# Nanobody designs against a Paraburkholderia DUF1488 family protein

Target, a DUF1488 family protein from Paraburkholderia: MFDVPLLHIEDDVLFSYQIGGRVHQIQVTAQCLSAIFRSDGSQEGNEISVRENAEQILRVASDKVMRGALSPVRVNATDF

Starting nanobody (both chains numbered sequentially): EVQLVESGGGLVQAGGSLRLSCVASGITSDLDFMAWYRQPPGNERDWVATIKGDKTSYADSVKGRFTVSRDNAKNTLYLQMNSLEPEDTATYYCWDLDRAIWGQGTLVTVSS

The predicted pose of the binder on its target:
Amino acid sequence: MFDVPLLHIEDDVLFSYQIGGRVHQIQVTAQCLSAIFRSDGSQEGNEISVRENAEQILRVASDKVMRGALSPVRVNATDF
Amino acid sequence: EVQLVESGGGLVQAGGSLRLSCVASGITSDLDFMAWYRQPPGNERDWVATIKGDKTSYADSVKGRFTVSRDNAKNTLYLQMNSLEPEDTATYYCWDLDRAIWGQGTLVTVSS
């Protein structure tokens, strides 16, 4: 179960996660939530979308970190 | 070691105001990406407010009533709570996103 605390800034959802032994900030953009995960745009809907799709989100974030991305690591619609 | 300590909680009547503080100790750089959460009795911990740089965001249930702010000269995060309602009763926690640490919580009880 993906149980990480989630924050909202504007319509994006953010959280901290350990990747490769380091803590990174992961930012899931509003466009990604709407276009890819089909969120209804509400705060609750956006949180559900992140928790239900955590595996895909973390795979994108991890790939970006391995390529040298710095925090916040953005997960955009274009990453899918 | 970095610690966050919340204070300012207490008992208040509906319609009243409280200001919560979250003081960071053991830090060598400014607070930046911070949030407030709350956990009502017997319920899940819910997001309340976020501050990053100059940007703030609020849960719909608190918009217009709560204001988050930060004073980096004092390494302190604030939550000003106005027009309190019984549904605001909860333990309030600060969260440092960059450091991934929680405070210990401060209890707010709003009586009708």

All structures described here, and every gain, loss or lack of change in binding, were computed rather than measured.

Design 1. K55H + L97N altered CDR2 and CDR3. K55 had grazed target I9 and E10, while L97 had packed against target L7, F15, S16 and Q25, with a backbone hydrogen bond to S16. Predicted binding was weaker than for the starting sequence, which remained the parent. H55 packed against I9 and E10. N97 kept the L7 contact and backbone bond, and exchanged its other packing for a further hydrogen bond to S16. With new contacts also forming at binder F33, K52 and S57, the decline had no clear explanation.

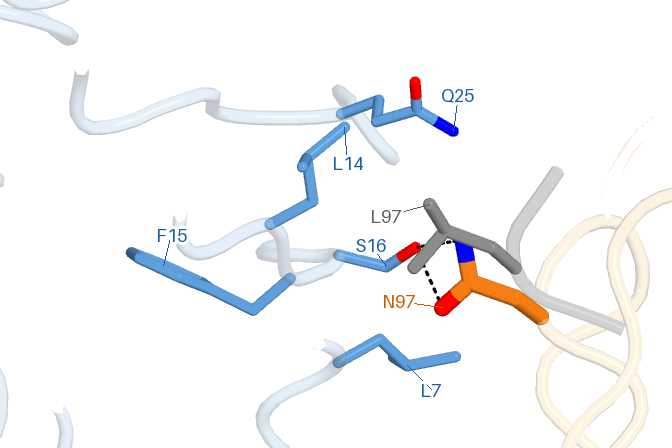
L97N beside target L7, L14, F15, S16 and Q25, with the old side chain gray, the new one orange and target residues blue. Here and below, any dashes link polar atoms that lie close in one sampled model; only those that persist from model to model count as bonds in the text.

Design 2. In F33D + A59E, CDR1 residue F33 had rested on target L14, and CDR2 residue A59 had lightly touched target Q43. The pair was predicted to impair binding severely and was discarded. No reliable binding pose emerged. A carboxylate beside a leucine may have been costly to bury, and added negative charge may also have suited this acidic target poorly.

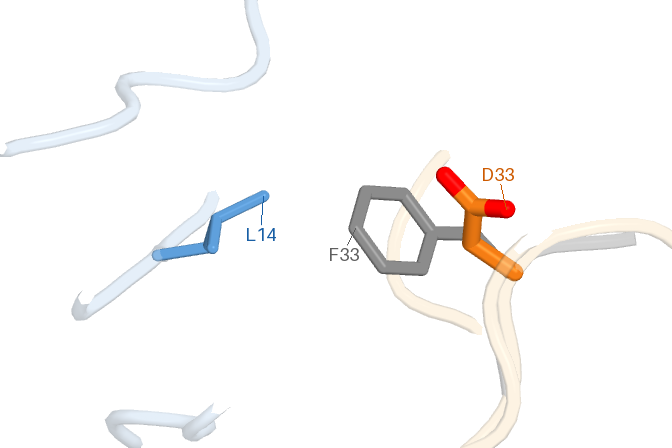
F33D near target L14, superimposed on the parent pose.

Design 3. K55P + A100V replaced two peripheral residues: K55 at the edge of target I9 and E10, and CDR3 residue A100 at the edge of target S16 and V23. The design scored far below the parent sequence and could not be placed with confidence. The slight original contacts did not explain this, although proline could have distorted CDR2 or valine could have crowded CDR3.

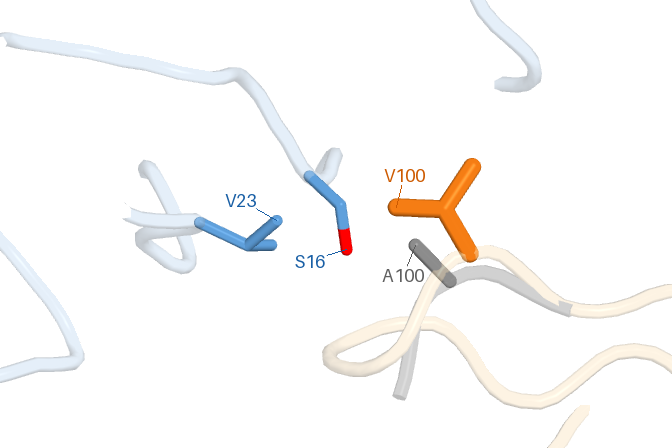
A100V near target S16 and V23, superimposed on the parent pose.

Design 4. A35S + K52R changed A35 in CDR1, which had packed against target L7, and K52 in CDR2, which had only brushed target I9. The mutations were predicted to destabilize the complex greatly, so the parent was kept. The pose became uncertain. Since K52R conserved charge, the hydroxyl introduced next to nonpolar L7 was a plausible cause, but it was not tested alone.

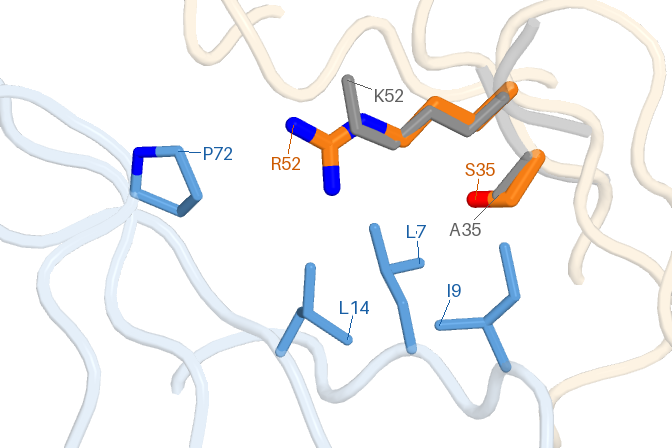
K52R + A35S with target L7, I9, L14 and P72.

Design 5. D32Q + K52L removed two charges, one from a CDR1 residue with no persistent target contact and one from the lysine skirting target I9. Predicted binding was much stronger, and this design became the parent sequence. L52 packed against I9, whereas Q32 stayed off the interface. Binder K55 formed a salt bridge with target E10, while F33 lost target L14 and S57 lost its bond to the E10 backbone. Closer packing on I9 and the new ion pair probably helped, though Q32 may have contributed indirectly.

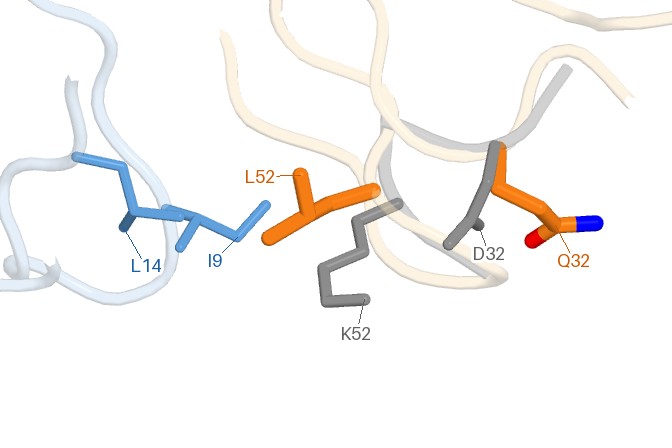
K52L + D32Q with target I9 and L14.

Design 6. A59L + A100S replaced two alanines in marginal contact with the target, A59 at Q43 and A100 at S16 and V23. The design scored below the parent sequence and was not retained. Both new side chains remained just as marginal, and binder T50 no longer packed against target L7. That loss suggested a small shift in the interface, which could not be traced to either mutation.

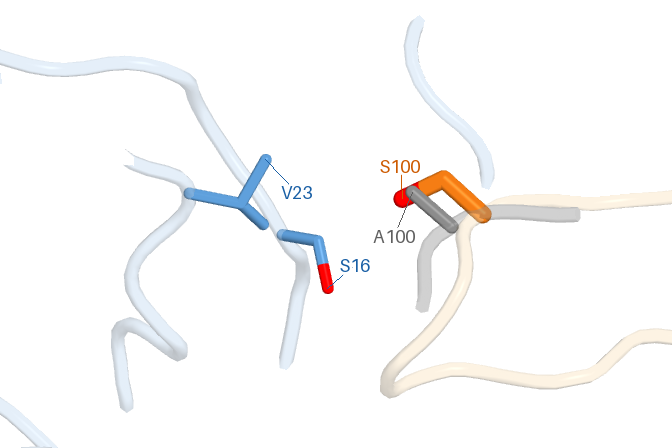
A100S beside target S16 and V23.

Design 7. S57N + D98G changed S57 in CDR2, which had packed against target I9, and D98 in CDR3, which had grazed target V23 and Q25. The pair was predicted to impair binding and was dropped. N57 nevertheless packed against target H8 and I9 and hydrogen-bonded to the H8 backbone. The G98 backbone bonded to Q25, and binder W47 reached target Q43. These added contacts did not account for the result; greater loop flexibility from glycine was one possibility.

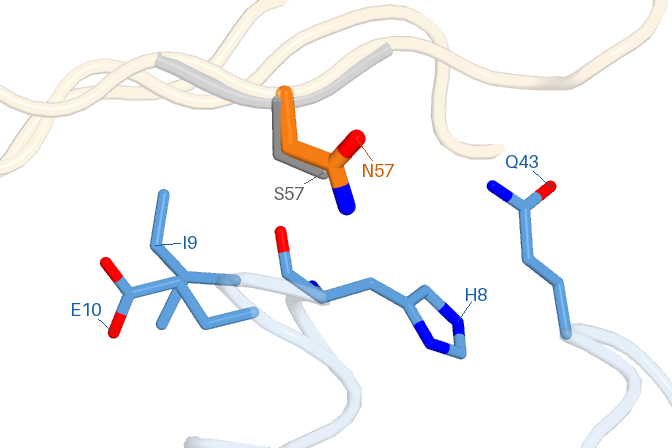
S57N with target H8, I9, E10 and Q43.

Design 8. L52Q + T56R made two CDR2 positions more polar. L52 had packed against target I9, and T56 had made glancing contact with the same residue. Predicted binding was much weaker, leaving design 5 as the parent. Q52 still lay against I9, R56 had no lasting target contact, and binder S57 regained its bond to the target E10 backbone. An amide may have covered isoleucine less favorably than leucine did, but R56 could equally have been responsible.

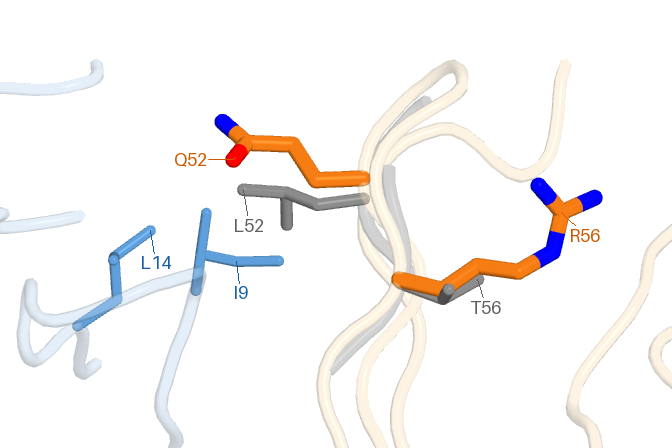
L52Q + T56R with target I9 and L14.

Design 9. F33V + D98N replaced F33, which by now had no stable target contact, and D98, on the fringe of target V23 and Q25. The mutations were predicted to improve binding, and both were carried forward. V33 packed against target L7, N98 hydrogen-bonded to Q25, and binder S57 again bonded to the target E10 backbone. The compact valine may have fitted the nonpolar strand better than the ring had, while the neutral amide offered Q25 both a donor and an acceptor.

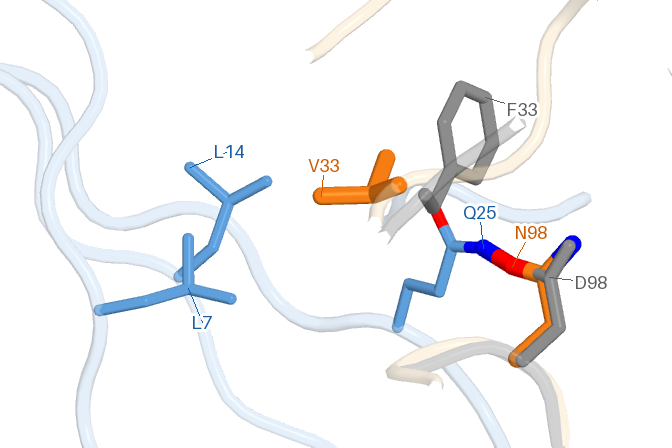
D98N + F33V with target L7, L14 and Q25.

Design 10. T50I + K55M + S57I + W95V put nonpolar side chains at three CDR2 positions and shrank one in CDR3. All three CDR2 residues had packed against target I9. T50 had also touched target L7 and bonded to the H8 backbone, K55 had paired with target E10, and S57 had bonded to the E10 backbone. W95 had covered target P5. The design scored far below the parent sequence and was set aside. No dependable pose was found, probably because two hydroxyls, a charge partner and an aromatic surface were removed at once.

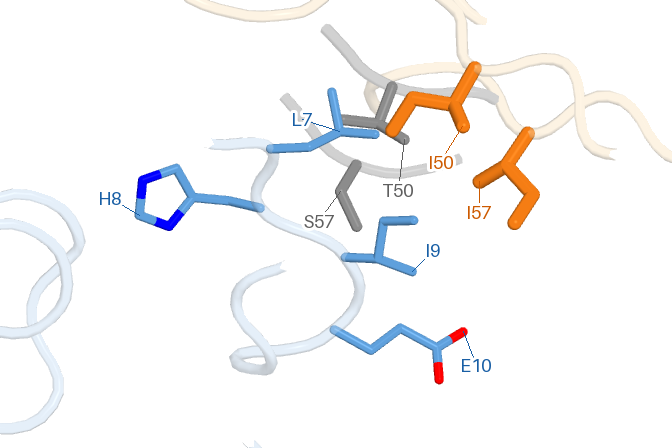
T50I + S57I with target L7, H8, I9 and E10.

Design 11. S57M + L97W enlarged two interface residues. S57 had touched target I9 and bonded to the E10 backbone. L97 had sat among target L7, L14, F15, S16 and Q25, with its backbone bonded to S16. The pair was predicted to destabilize the complex severely and was not adopted. The binding mode was unresolved. Tryptophan may have been too large for this enclosed site, and methionine lacked the serine hydroxyl.

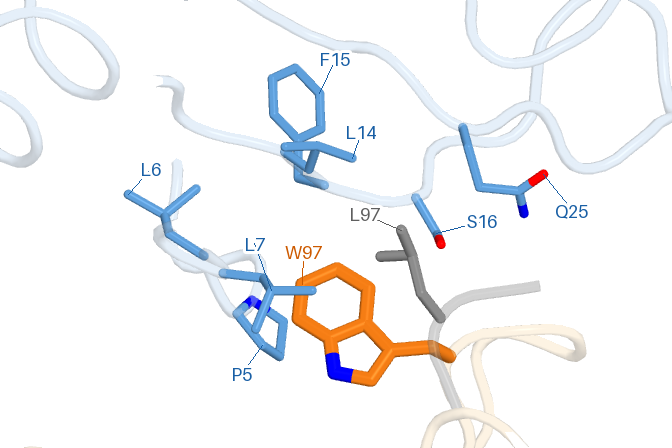
L97W with target P5, L6, L7, L14, F15, S16 and Q25.

Design 12. L97N + N98L swapped neighboring CDR3 residues: the leucine nestled among target L7, L14, F15, S16 and Q25, and the asparagine bonded to Q25. Predicted binding was essentially unchanged, and design 9 remained the parent. N97 retained L7 packing and the backbone bond to S16, and added hydrogen bonds to S16 and Q25. L98 packed against Q25. The new polar contacts appeared to offset the lost packing, with position 97 taking over the bond to Q25.

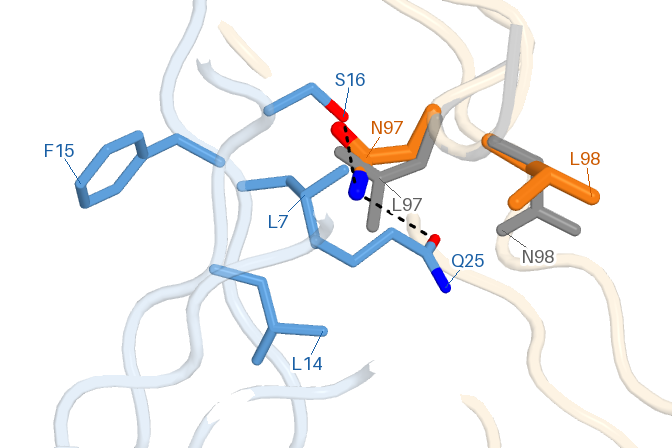
L97N + N98L with target L7, L14, F15, S16 and Q25.

Design 13. T28I + S29V + L97N + R99N combined two CDR1 and two CDR3 mutations. Only L97 had made sustained target contact, through its packing from L7 to Q25 and its backbone bond to S16. The design scored above the parent sequence and replaced it. N97 made the same contacts as in design 12, and binder N98 now packed against target Q25, while K55 and S57 stopped packing against target I9. I28, V29 and N99 remained off the interface. The amide at 97 plausibly suited polar S16 and Q25, but the gain could also have come from indirect effects on loop shape.

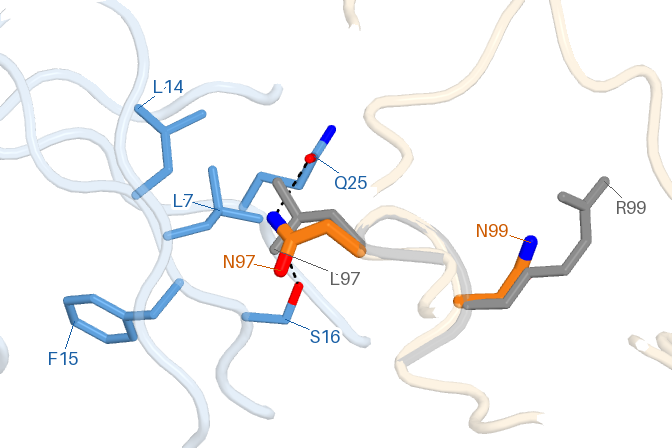
L97N + R99N with target L7, L14, F15, S16 and Q25.

Design 14. L52R + A59L changed the CDR2 leucine lying against target I9 and the alanine just touching target Q43. The effect on predicted binding was neutral, so the parent stood. R52 still packed against I9, presumably through its aliphatic stem, and L59 stayed peripheral. Binder K55 formed a salt bridge with target E10, and D60 gained a hydrogen bond to Q43. Arginine was thus tolerated at 52 in this background, adding to the suspicion on A35S in design 4.

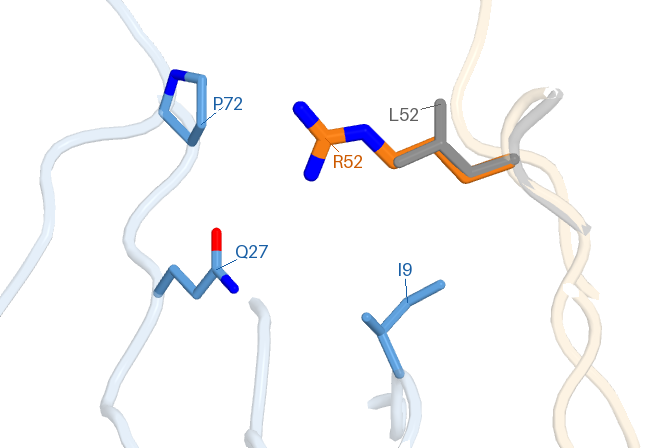
L52R with target I9, Q27 and P72.

Design 15. N97K + N98Q lengthened two CDR3 side chains. N97 had packed against target L7 and bonded to S16 and Q25, and N98 had leaned on Q25. Predicted binding was far weaker, and neither mutation was kept. The nanobody could not be positioned reliably. A long, charged lysine probably fitted poorly where leucine and asparagine had been accommodated, although Q98 may have shared the cost.

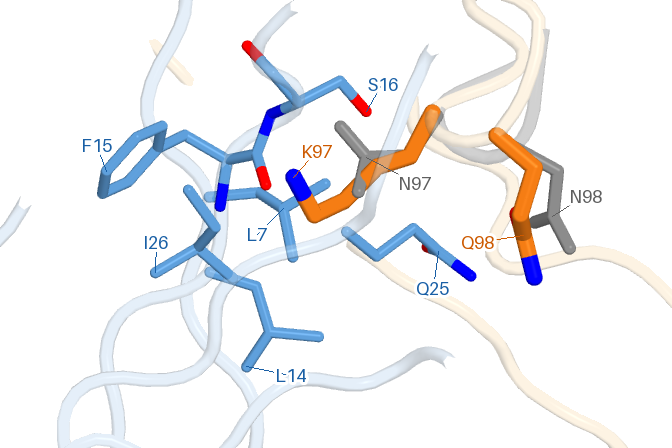
N97K + N98Q with target L7, L14, F15, S16, Q25 and I26, superimposed on the parent pose.

Design 16. V33N + S57Y + N97H + A100L spanned all three CDRs. On the target, V33 had packed against L7 and I9, S57 had bonded to the E10 backbone, N97 had engaged L7, S16 and Q25, and A100 had grazed S16 and V23. The set was predicted to impair binding greatly and was discarded. No trustworthy pose was obtained. Polarity at 33 or extra bulk at any of the other positions could have been the cause.

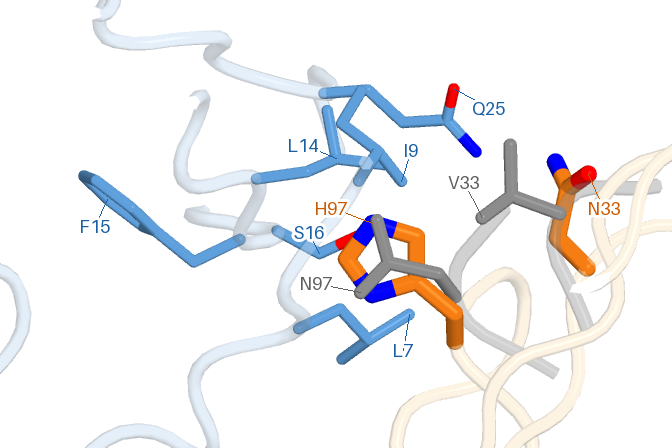
N97H + V33N with target L7, I9, L14, F15, S16 and Q25.

Design 13 was the best overall, with a confidently modelled interface and much stronger predicted binding than the starting nanobody. It carried T28I + S29V + D32Q + F33V + K52L + L97N + D98N + R99N.

Final sequence: EVQLVESGGGLVQAGGSLRLSCVASGIIVDLQVMAWYRQPPGNERDWVATILGDKTSYADSVKGRFTVSRDNAKNTLYLQMNSLEPEDTATYYCWDNNNAIWGQGTLVTVSS

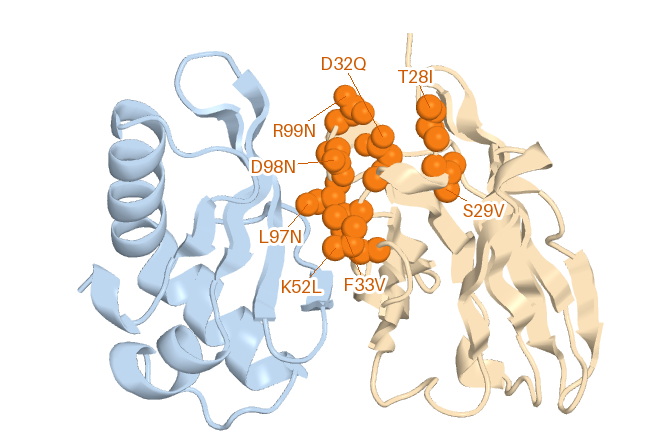
The final complex, with the target pale blue, the nanobody pale orange and side chains that differ from the start as orange spheres.

The predictions favored a binder that covered the target segment from P5 to E10 with nonpolar side chains while hydrogen-bonding to its backbone. Binder Y37, W95 and W102 packed against target P5, and W47 against L7 and H8. Compact nonpolar V33 met target L7 and I9, and L52 covered I9, although arginine was also tolerated there. Hydroxyl-bearing Y37, T50 and S57 bonded to the backbone of target L6, H8 and E10, respectively. On either side, the backbones of binder Y58 and D60 held target Q43, while CDR3 met target S16 and Q25. There the predictions favored a modestly sized leucine or asparagine at 97 and a neutral residue such as asparagine at 98.

Because mutations were always tested in combination, the changes to avoid were less certain. The predictions disfavored designs with polar residues at 33 or 35, aromatic or positively charged residues at 97, or larger side chains at 57 or 100. They also disfavored designs that replaced K55, an intermittent partner of target E10, or that stripped the hydrogen-bonding groups from CDR2.